Shaping a helical minibinder against an actinomycete protein

A surface that mixes exposed hydrocarbon with positive charge poses a double problem. A binder must cover the nonpolar patches closely enough to exclude water, while offering partners to any charged groups it buries along the way. The target here, a pyridoxamine 5'-phosphate oxidase N-terminal domain-containing protein from Actinomycetes, presents such a surface, with aliphatic and aromatic side chains lying among arginines and a lysine.

Target sequence: MTESARDALLALADEQYVLLTTARRSGDGVPTPVWVARDGDGLVVTTGAEAGKVKRIRHTPRVTLQACDRVGRPRDGAPMIVAHATVHDDEASRAALDAALSEKYGVQYAAIRAMGRLRGRRSPGSVVLRLVAEPEAPGR

The starting binder, a 65-residue design with three helices: QEPSPELLDMAADVFFMYMMFDIELLGKEDATPEERREAFIRFKAENPDIFREILIILYLLIHNQ

Backbone model:
Amino acid sequence: MTESARDALLALADEQYVLLTTARRSGDGVPTPVWVARDGDGLVVTTGAEAGKVKRIRHTPRVTLQACDRVGRPRDGAPMIVAHATVHDDEASRAALDAALSEKYGVQYAAIRAMGRLRGRRSPGSVVLRLVAEPEAPGR
Amino acid sequence: QEPSPELLDMAADVFFMYMMFDIELLGKEDATPEERREAFIRFKAENPDIFREILIILYLLIHNQ
């Protein structure tokens, strides 16, 4: 049911915060709240290039997503969605992310970017995470 | 002069995400929701000018667009 799994993932684009859980090599999950936006058939997230979640995704790209509040508390009854994450730092990916986050978060995203410039935080210290639906495994 | 509740909530979102970028850079991502709330409260108390700058930036962006 690839179309159904994709639809469940894309529904998260309507959430203000999503809890992205990435795995340590031990298998332990590290849940972090992120802003997400839709880009085509997947989701995009921006994060620091040296963030722990980037390192974790590089060795374990299977992640989970769940609707959450600002501090990362999952919403009661929210489904947990499995996704495959890849890390991108090319200009086309940055442009797609900027367009998607600007459309969704508007002036809040513009304010984050403005704060980064005023406080000396600059690109290229960030990367784009692309999240796509994980196909269901045959059997169980 | 007084920010609306809506503007304050928008600023809290921006401030929280700004703080989370600092936490990510410091490699401290494994906080609980309660630890994040406490960090938000402390960070805001220690950096009132950052929150005020976010309010000003948001106000200008809303009214200059």

All structures here are generated by modelling, and all effects on binding are computed from them, not measured. Each mutant is built from the running best, initially the starting design, and compared with it. Mutations are always in the binder, and the residues they contact are the target's.

1. The mutations p.Ala12Lys, p.Met17Ile and p.Asp22Ser all fall in helix 1. Ala12 grazes target Arg70, Met17 lies against Tyr17 and Trp35, and Asp22 forms a salt bridge with Arg121. The mutant ranks higher and becomes the running best. Ile17 keeps Trp35 and trades Tyr17 for Ile112, Lys12 and Ser22 make only marginal contact, and binder Glu24 gains a hydrogen bond to the Gly48 backbone. A branched side chain may suit this nonpolar patch, although no mutation is tested alone.

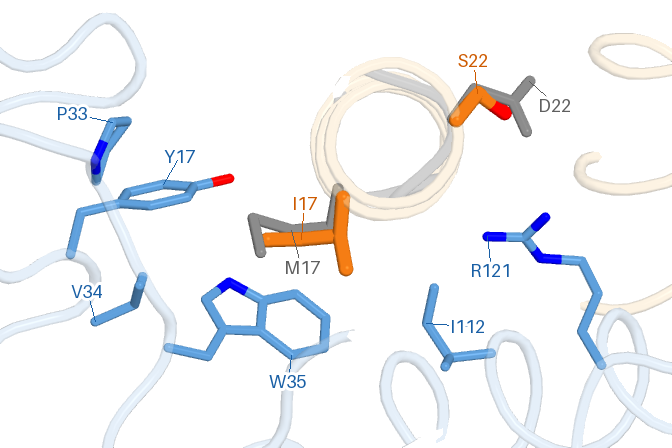
Mutations p.Met17Ile and p.Asp22Ser near target Tyr17, Trp35, Ile112 and Arg121, with old side chains gray, new ones orange and target residues blue. Here and below, any dashes link polar atoms that lie close in one sampled model; some don't hold up in repeat predictions, and the text doesn't count them.

2. Also in helix 1, p.Val14Gln, p.Phe16Val and p.Tyr18Glu replace residues that cover target Gln108, Ala111 and Ile112 (Val14), Pro33, Arg70 and Val71 (Phe16), and Met115 (Tyr18). Predicted binding is far worse. The mutant cannot be placed on the target with confidence, so its contacts are unknown. Stripping so much hydrophobic surface from one helix is the likely cause.

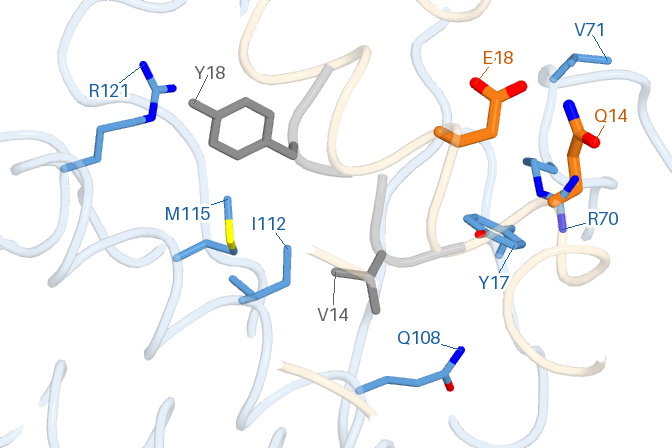
Mutations p.Val14Gln and p.Tyr18Glu, overlaid on the earlier design's pose, near target Gln108, Ile112 and Met115.

3. This mutant combines p.Phe16Tyr, p.Ser22Glu and p.Pro33Glu. Phe16 rests on target Pro33, Arg70 and Val71, Ser22 brushes Arg121, and the binder's own Pro33, in helix 2, meets Val71 and Arg73. It ranks lower. The binder shifts: Tyr16 loses target Pro33, Glu22 finds no stable partner, and Glu33 only skims Arg24 and Pro31. Binder Glu24 also loses its hydrogen bonds to Thr47 and Gly48, so the cost may be spread across the interface.

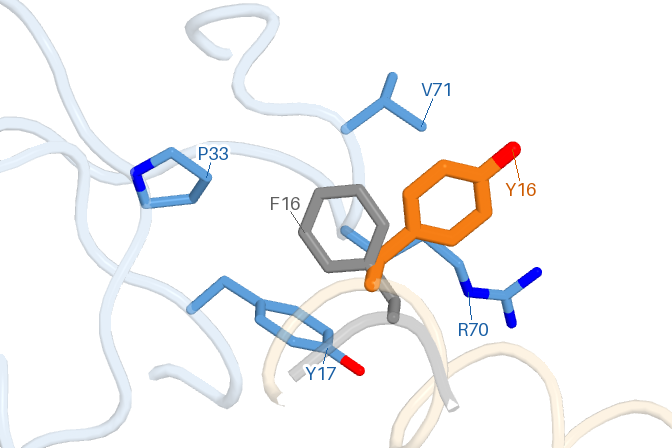
Mutation p.Phe16Tyr beside target Pro33, Arg70 and Val71.

4. Larger aromatic rings arrive with p.Phe16Trp, p.Ile17Trp and p.Pro33Tyr. Binder Phe16 and Pro33 both adjoin target Val71, while Ile17 sits against Trp35 and Ile112. The result ranks far lower. Each ring finds partners: Trp16 hydrogen-bonds to the Arg70 backbone but loses Val71, Trp17 adds Thr46, and Tyr33 adds Gly72. Elsewhere, binder Glu24 loses Gly48 and Asp30 loses Val30. Crowding is possible, but the contacts do not explain so large a drop.

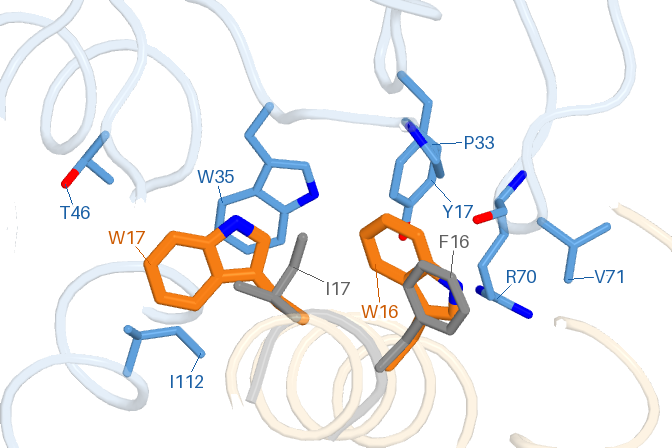
Mutations p.Phe16Trp and p.Ile17Trp among target Tyr17, Trp35, Thr46, Arg70 and Ile112.

5. Next come p.Asp13Asn, p.Phe16Leu and p.Phe51Tyr. Asp13, in helix 1, hydrogen-bonds to target Gln16, Tyr17 and Gln108 and pairs with Arg70. Phe16 spans Pro33, Arg70 and Val71, and Phe51, in helix 3, has no lasting contact. The mutant is predicted to bind worse. Asn13 hydrogen-bonds to Tyr17, Arg70 and Gln108, and Tyr51 stays uninvolved. Leu16 reaches Tyr17 and Arg70 but leaves Pro33 and Val71, a plausible source of the loss.

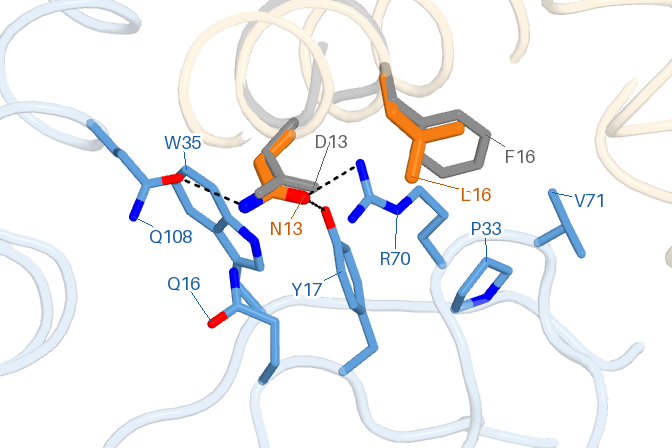
Mutations p.Asp13Asn and p.Phe16Leu near target Gln16, Tyr17, Pro33, Arg70 and Gln108.

6. In p.Phe21Tyr, p.Leu25Asn and p.Glu53Asp, the outgoing Phe21 contacts target Thr47, Leu25 grazes Arg121, and Glu53, in helix 3, meets Met115 and pairs with Arg119. The ranking is essentially unchanged, and the running best stays. Tyr21 and Asn25 touch the target only lightly, while Asp53 keeps its predecessor's partners and adds Leu118. The phenylalanine contact with Thr47 seems dispensable.

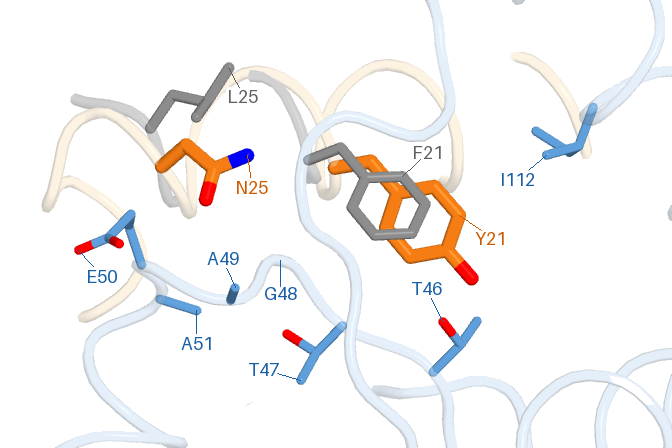
Mutations p.Phe21Tyr and p.Leu25Asn near target Thr46 to Ala51 and Ile112.

7. The mutations are p.Met10Ile, p.Phe21Trp and p.Glu29Asn. Met10 lies against target Gln108 and Phe21 against Thr47. Glu29, in the loop after helix 1, nestles by Thr32, accepts backbone hydrogen bonds from Gly52 and Lys53, and forms salt bridges with Lys53 and Arg56. This mutant ranks far lower. Ile10 retains Gln108 and Trp21 moves to Ile112, but the shorter, neutral Asn29 is almost detached. Losing a carboxylate that satisfies both backbone amides and positive charges probably matters most.

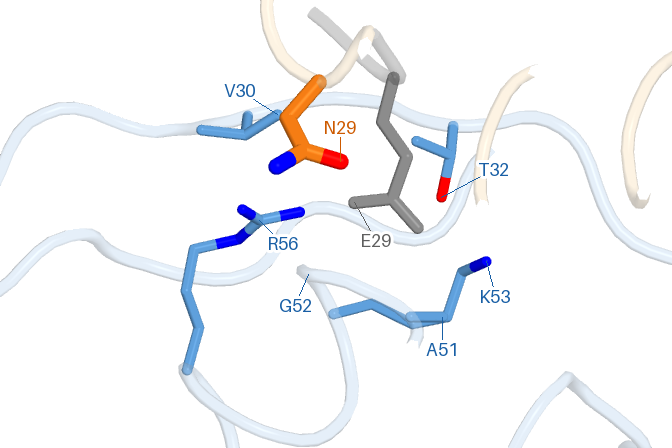
Mutation p.Glu29Asn near target Thr32, Gly52, Lys53 and Arg56.

8. Here p.Asp13Asn recurs, with p.Phe21Gln and p.Ala31Leu. Asp13 bonds to target Gln16, Tyr17, Arg70 and Gln108, Phe21 touches Thr47, and loop residue Ala31 has no regular partner. The mutant is predicted to bind better and becomes the running best. Asn13 loses Gln16 and exchanges the Arg70 salt bridge for a hydrogen bond, while Gln21 and Leu31 merely brush Ile112 and Pro31. These contacts leave the gain unexplained, but they suggest that position 13 needs no charge, shifting suspicion in mutant 5 toward p.Phe16Leu.

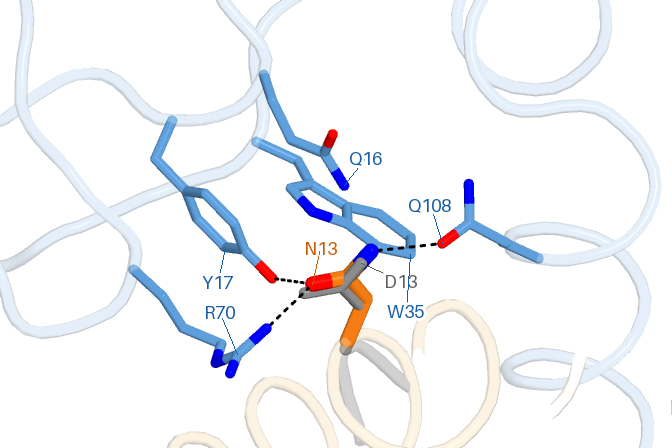
Mutation p.Asp13Asn amid target Gln16, Tyr17, Arg70 and Gln108.

9. Charges are rearranged by p.Arg37Glu, p.Ile50Glu and p.Glu53Ala. Arg37, in helix 2, lies near the like charge of target Arg73, Ile50 leans on Arg119, and Glu53 pairs with that same arginine. Predicted binding stays level, and the mutations are not kept. Glu37 pairs with Arg73 and touches Val71, while Glu50 and Ala53 meet Met115. The salt bridges from binder Asp49 and Glu53 to Arg119 disappear, so gains and losses may cancel.

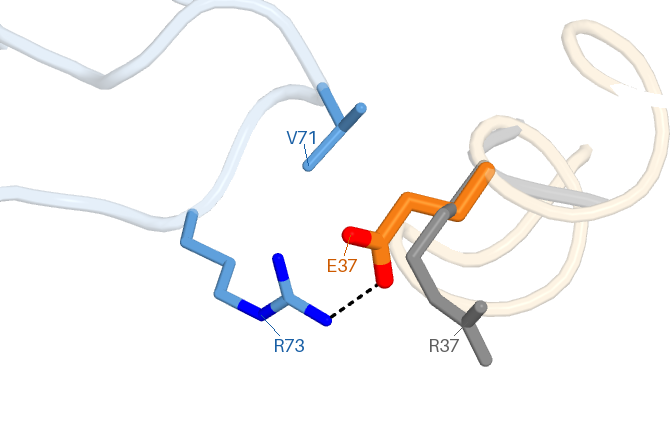
Mutation p.Arg37Glu beside target Val71 and Arg73.

10. This mutant carries p.Lys12Tyr, p.Val14Ala and p.Leu61Ala. Lys12 skims target Arg70. Val14 covers Gln108, Ala111 and Ile112, and Leu61, in helix 3, covers Val107, Ala110 and Ala111 on the same target helix. It ranks lower. Tyr12 remains peripheral, Ala14 retains only Ile112, and Ala61 only Val107. Methyl groups are probably too small to fill the space over the target's alanines.

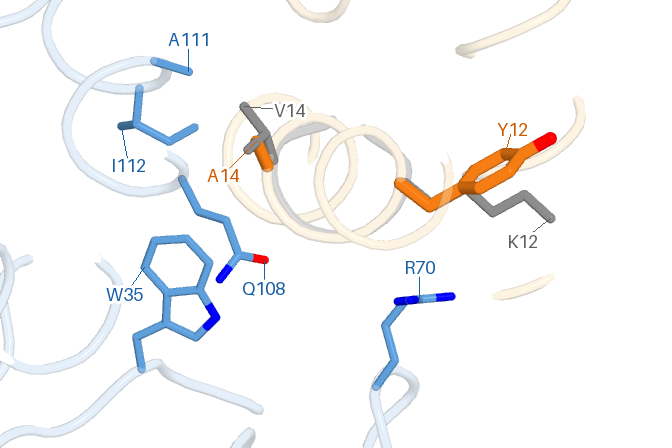
Mutations p.Val14Ala and p.Lys12Tyr near target Arg70, Gln108, Ala111 and Ile112.

11. The set p.Met10Ser, p.Glu29Phe and p.Arg36Phe alters the contact with target Gln108, the carboxylate at Lys53 and Arg56, and a helix 2 arginine that lies along Pro33 and Val71 and hydrogen-bonds to the Pro31 and Val71 backbone. The mutant is predicted to bind far worse. Ser10 still meets Gln108, but neither phenylalanine holds a contact, and binder Glu24 loses its bond to Thr47. Rings lacking polar groups presumably cannot replace side chains that engage the target's backbone.

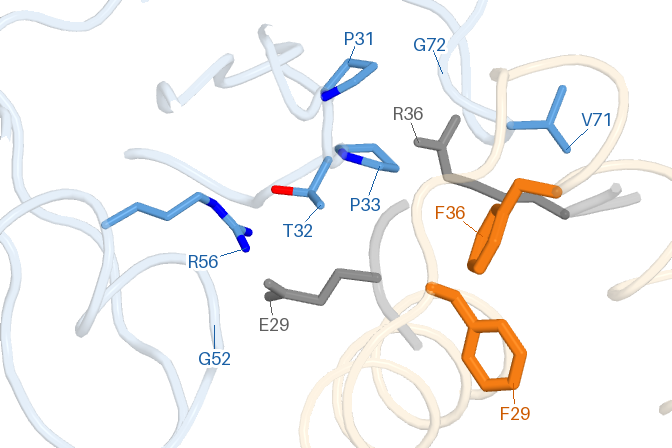
Mutations p.Glu29Phe and p.Arg36Phe near target Pro31, Gly52, Arg56 and Val71.

12. With p.Phe16Asp, p.Asp30Tyr and p.Leu31Thr, the ring over target Pro33, Arg70 and Val71 changes along with two loop residues: Asp30, which pairs with Arg24 and touches Val30, and Leu31, which grazes Pro31. The ranking falls. Asp16 bonds to Tyr17 and Arg70, but binder Asp9 loses Arg70 and Asn13 loses Tyr17. Tyr30 and Thr31 make only faint contact. The new acid appears to take partners from its neighbours while giving up the ring's nonpolar contacts.

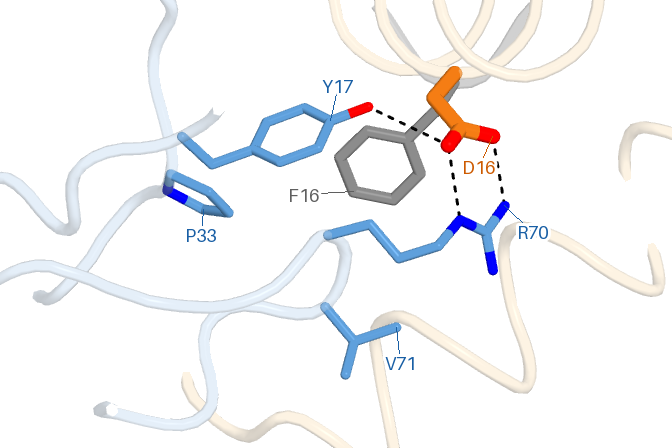
Mutation p.Phe16Asp near target Tyr17, Pro33, Arg70 and Val71.

13. Each helix receives one of p.Glu24Pro, p.Pro33Gln and p.Ile57Leu. Glu24 hydrogen-bonds to target Thr47 and Gly48, touches Ala51 and pairs with Lys53. Binder Pro33 meets Val71 and Arg73, and Ile57 covers Ala111, Ala114 and Met115. This combination ranks far lower. Pro24 keeps only Ala51, Gln33 only Arg73, and Leu57 trades Ala111 for Leu118. Proline removes the polar bonds and may distort helix 1, making it the likeliest contributor.

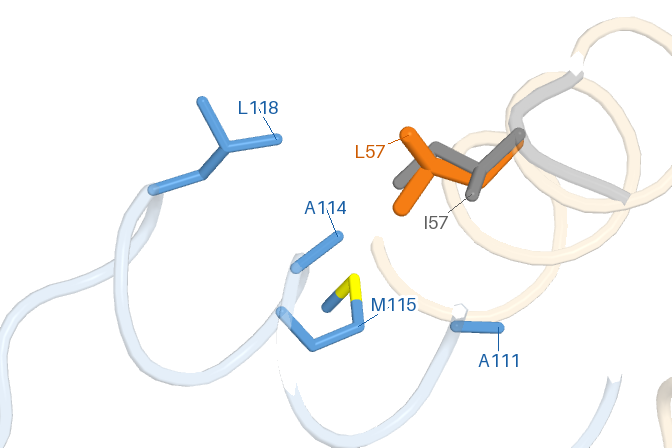
Mutation p.Ile57Leu against target Ala111, Ala114, Met115 and Leu118.

14. The mutations p.Asp30Leu, p.Glu53Gly and p.Leu61Lys remove the acids paired with target Arg24 and Arg119 and replace the leucine over Val107, Ala110 and Ala111. The mutant ranks about level, leaving the running best in place. Leu30 and Gly53 make little or no contact, but Lys61 still lies along Val107 and Ala110, probably through its hydrocarbon stem. New hydrogen bonds from binder Gln21 and Ser22 to Arg119 may compensate. Glu29 slips from Thr32 and Gly52 yet keeps its salt bridges.

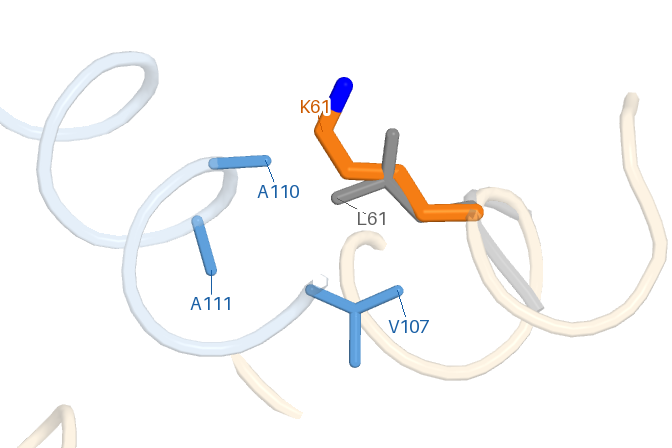
Mutation p.Leu61Lys beside target Val107, Ala110 and Ala111.

15. Consider p.Tyr18Leu, p.Glu29Arg and p.Leu61Phe. Tyr18 rests against target Ile112, Met115 and Arg119, Glu29 binds at Gly52, Lys53 and Arg56, and Leu61 covers Val107, Ala110 and Ala111. Binding is predicted to be worse. Leu18 loses Arg119, Phe61 adds Ala114, and Arg29 has no persistent contact. Reversing the charge beside a lysine and an arginine is the probable main cost.

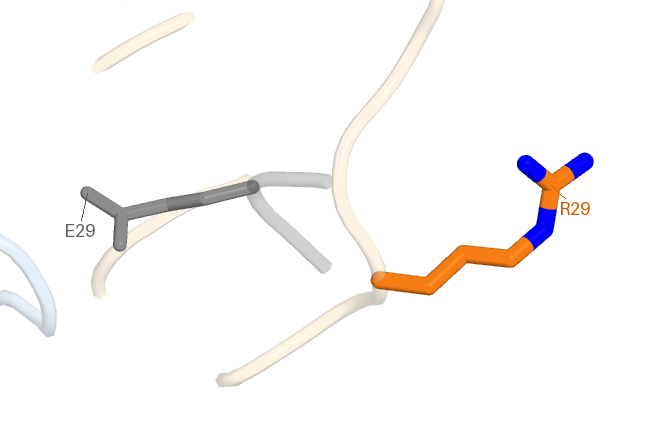
Mutation p.Glu29Arg, with the old binder overlaid on the new pose and no target residue near enough to draw.

16. This mutant joins p.Phe16Tyr, p.Glu29Pro and p.Glu53Leu, changing the ring at target Pro33, Arg70 and Val71, the acid at Lys53 and Arg56, and the acid at Arg119. It ranks below the running best. Tyr16 this time keeps the ring's contacts and adds a hydrogen bond to the Arg70 backbone, while Leu53 meets Met115 and Leu118. Pro29 touches only Val30, again pointing to the missing glutamate.

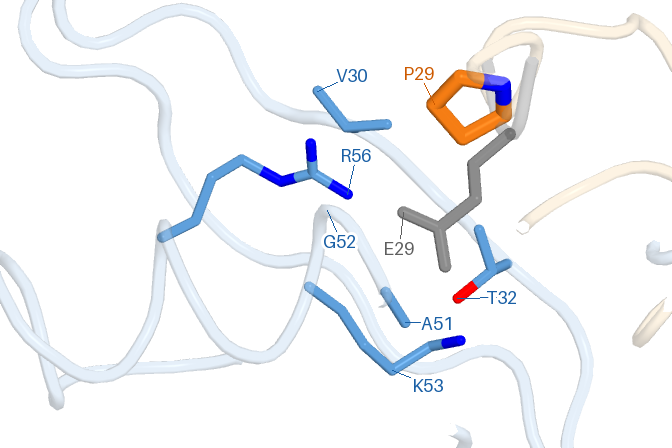
Mutation p.Glu29Pro near target Val30, Gly52, Lys53 and Arg56.

17. In p.Ile17Val, p.Glu34Asp and p.Ile57Trp, Ile17 starts against target Trp35 and Ile112, Glu34 in helix 2 just reaches Arg73, and Ile57 sits over Ala111, Ala114 and Met115. The mutant is predicted to bind worse. Val17 keeps the same partners and Asp34 falls out of reach. Trp57 retains Ala114 and gains Leu118 but abandons Ala111 and Met115, and binder Asp49 loses Arg119. As with leucine, the shape may fit less well than isoleucine's.

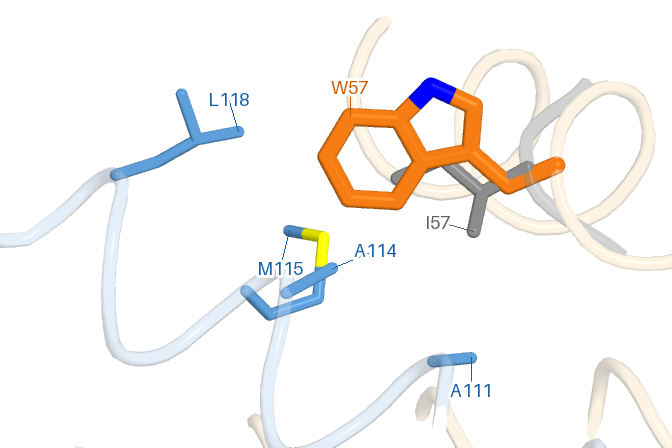
Mutation p.Ile57Trp near target Ala111, Ala114, Met115 and Leu118.

18. The mutations p.Met10Asn, p.Phe16Gln and p.Leu58Phe affect contacts with target Gln108 (Met10), with Pro33, Arg70 and Val71 (Phe16), and with Val107 and Ala111 (Leu58, in helix 3). A lower ranking results. Asn10 keeps Gln108, and Phe58 adds it, though binder Leu61 loses Val107. Gln16 hydrogen-bonds to the Arg70 backbone but leaves Pro33 and Val71, and the new bond apparently does not repay the lost packing.

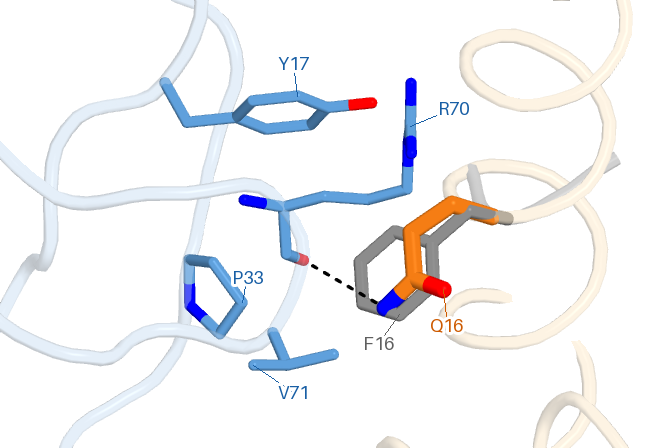
Mutation p.Phe16Gln near target Tyr17, Pro33, Arg70 and Val71.

The best design overall is mutant 8, which carries p.Ala12Lys, p.Asp13Asn, p.Met17Ile, p.Phe21Gln, p.Asp22Ser and p.Ala31Leu. It ranks far higher than the starting design, and its interface is predicted with confidence.

Final sequence: QEPSPELLDMAKNVFFIYMMQSIELLGKEDLTPEERREAFIRFKAENPDIFREILIILYLLIHNQ

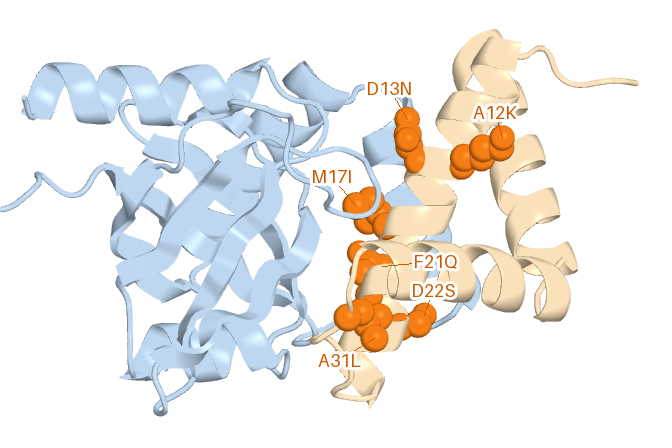
The whole final complex, with the target pale blue, the binder pale orange and side chains that differ from the start as orange spheres.

Because mutations always come in groups, the preferences at single positions are inferences. The predictions favor a well-fitted nonpolar face: binder Val14, Tyr18, Ile57, Leu58 and Leu61 along the target helix from Val107 to Met115, Ile17 between target Trp35 and Ile112, and Phe16 over target Pro33, Arg70 and Val71. Every mutant that replaces Phe16 ranks lower, while position 61 tolerates a long lysine.

Around that face, the predictions favor polar side chains that reach the target's backbone. These are binder Glu24 and Glu29 at target Gly48, Gly52, Lys53 and Arg56, and binder Arg36 at target Pro31 and Val71. Neutral Asn13 serves among target Tyr17, Arg70 and Gln108. Salt bridges from binder positions 22, 30 and 53 appear expendable. The changes to avoid, on these predictions, are removing the carboxylate at 24 or 29, shrinking the hydrophobic contacts or making them polar, replacing binder Pro33 or Arg36, and putting tryptophan where a smaller side chain already fits.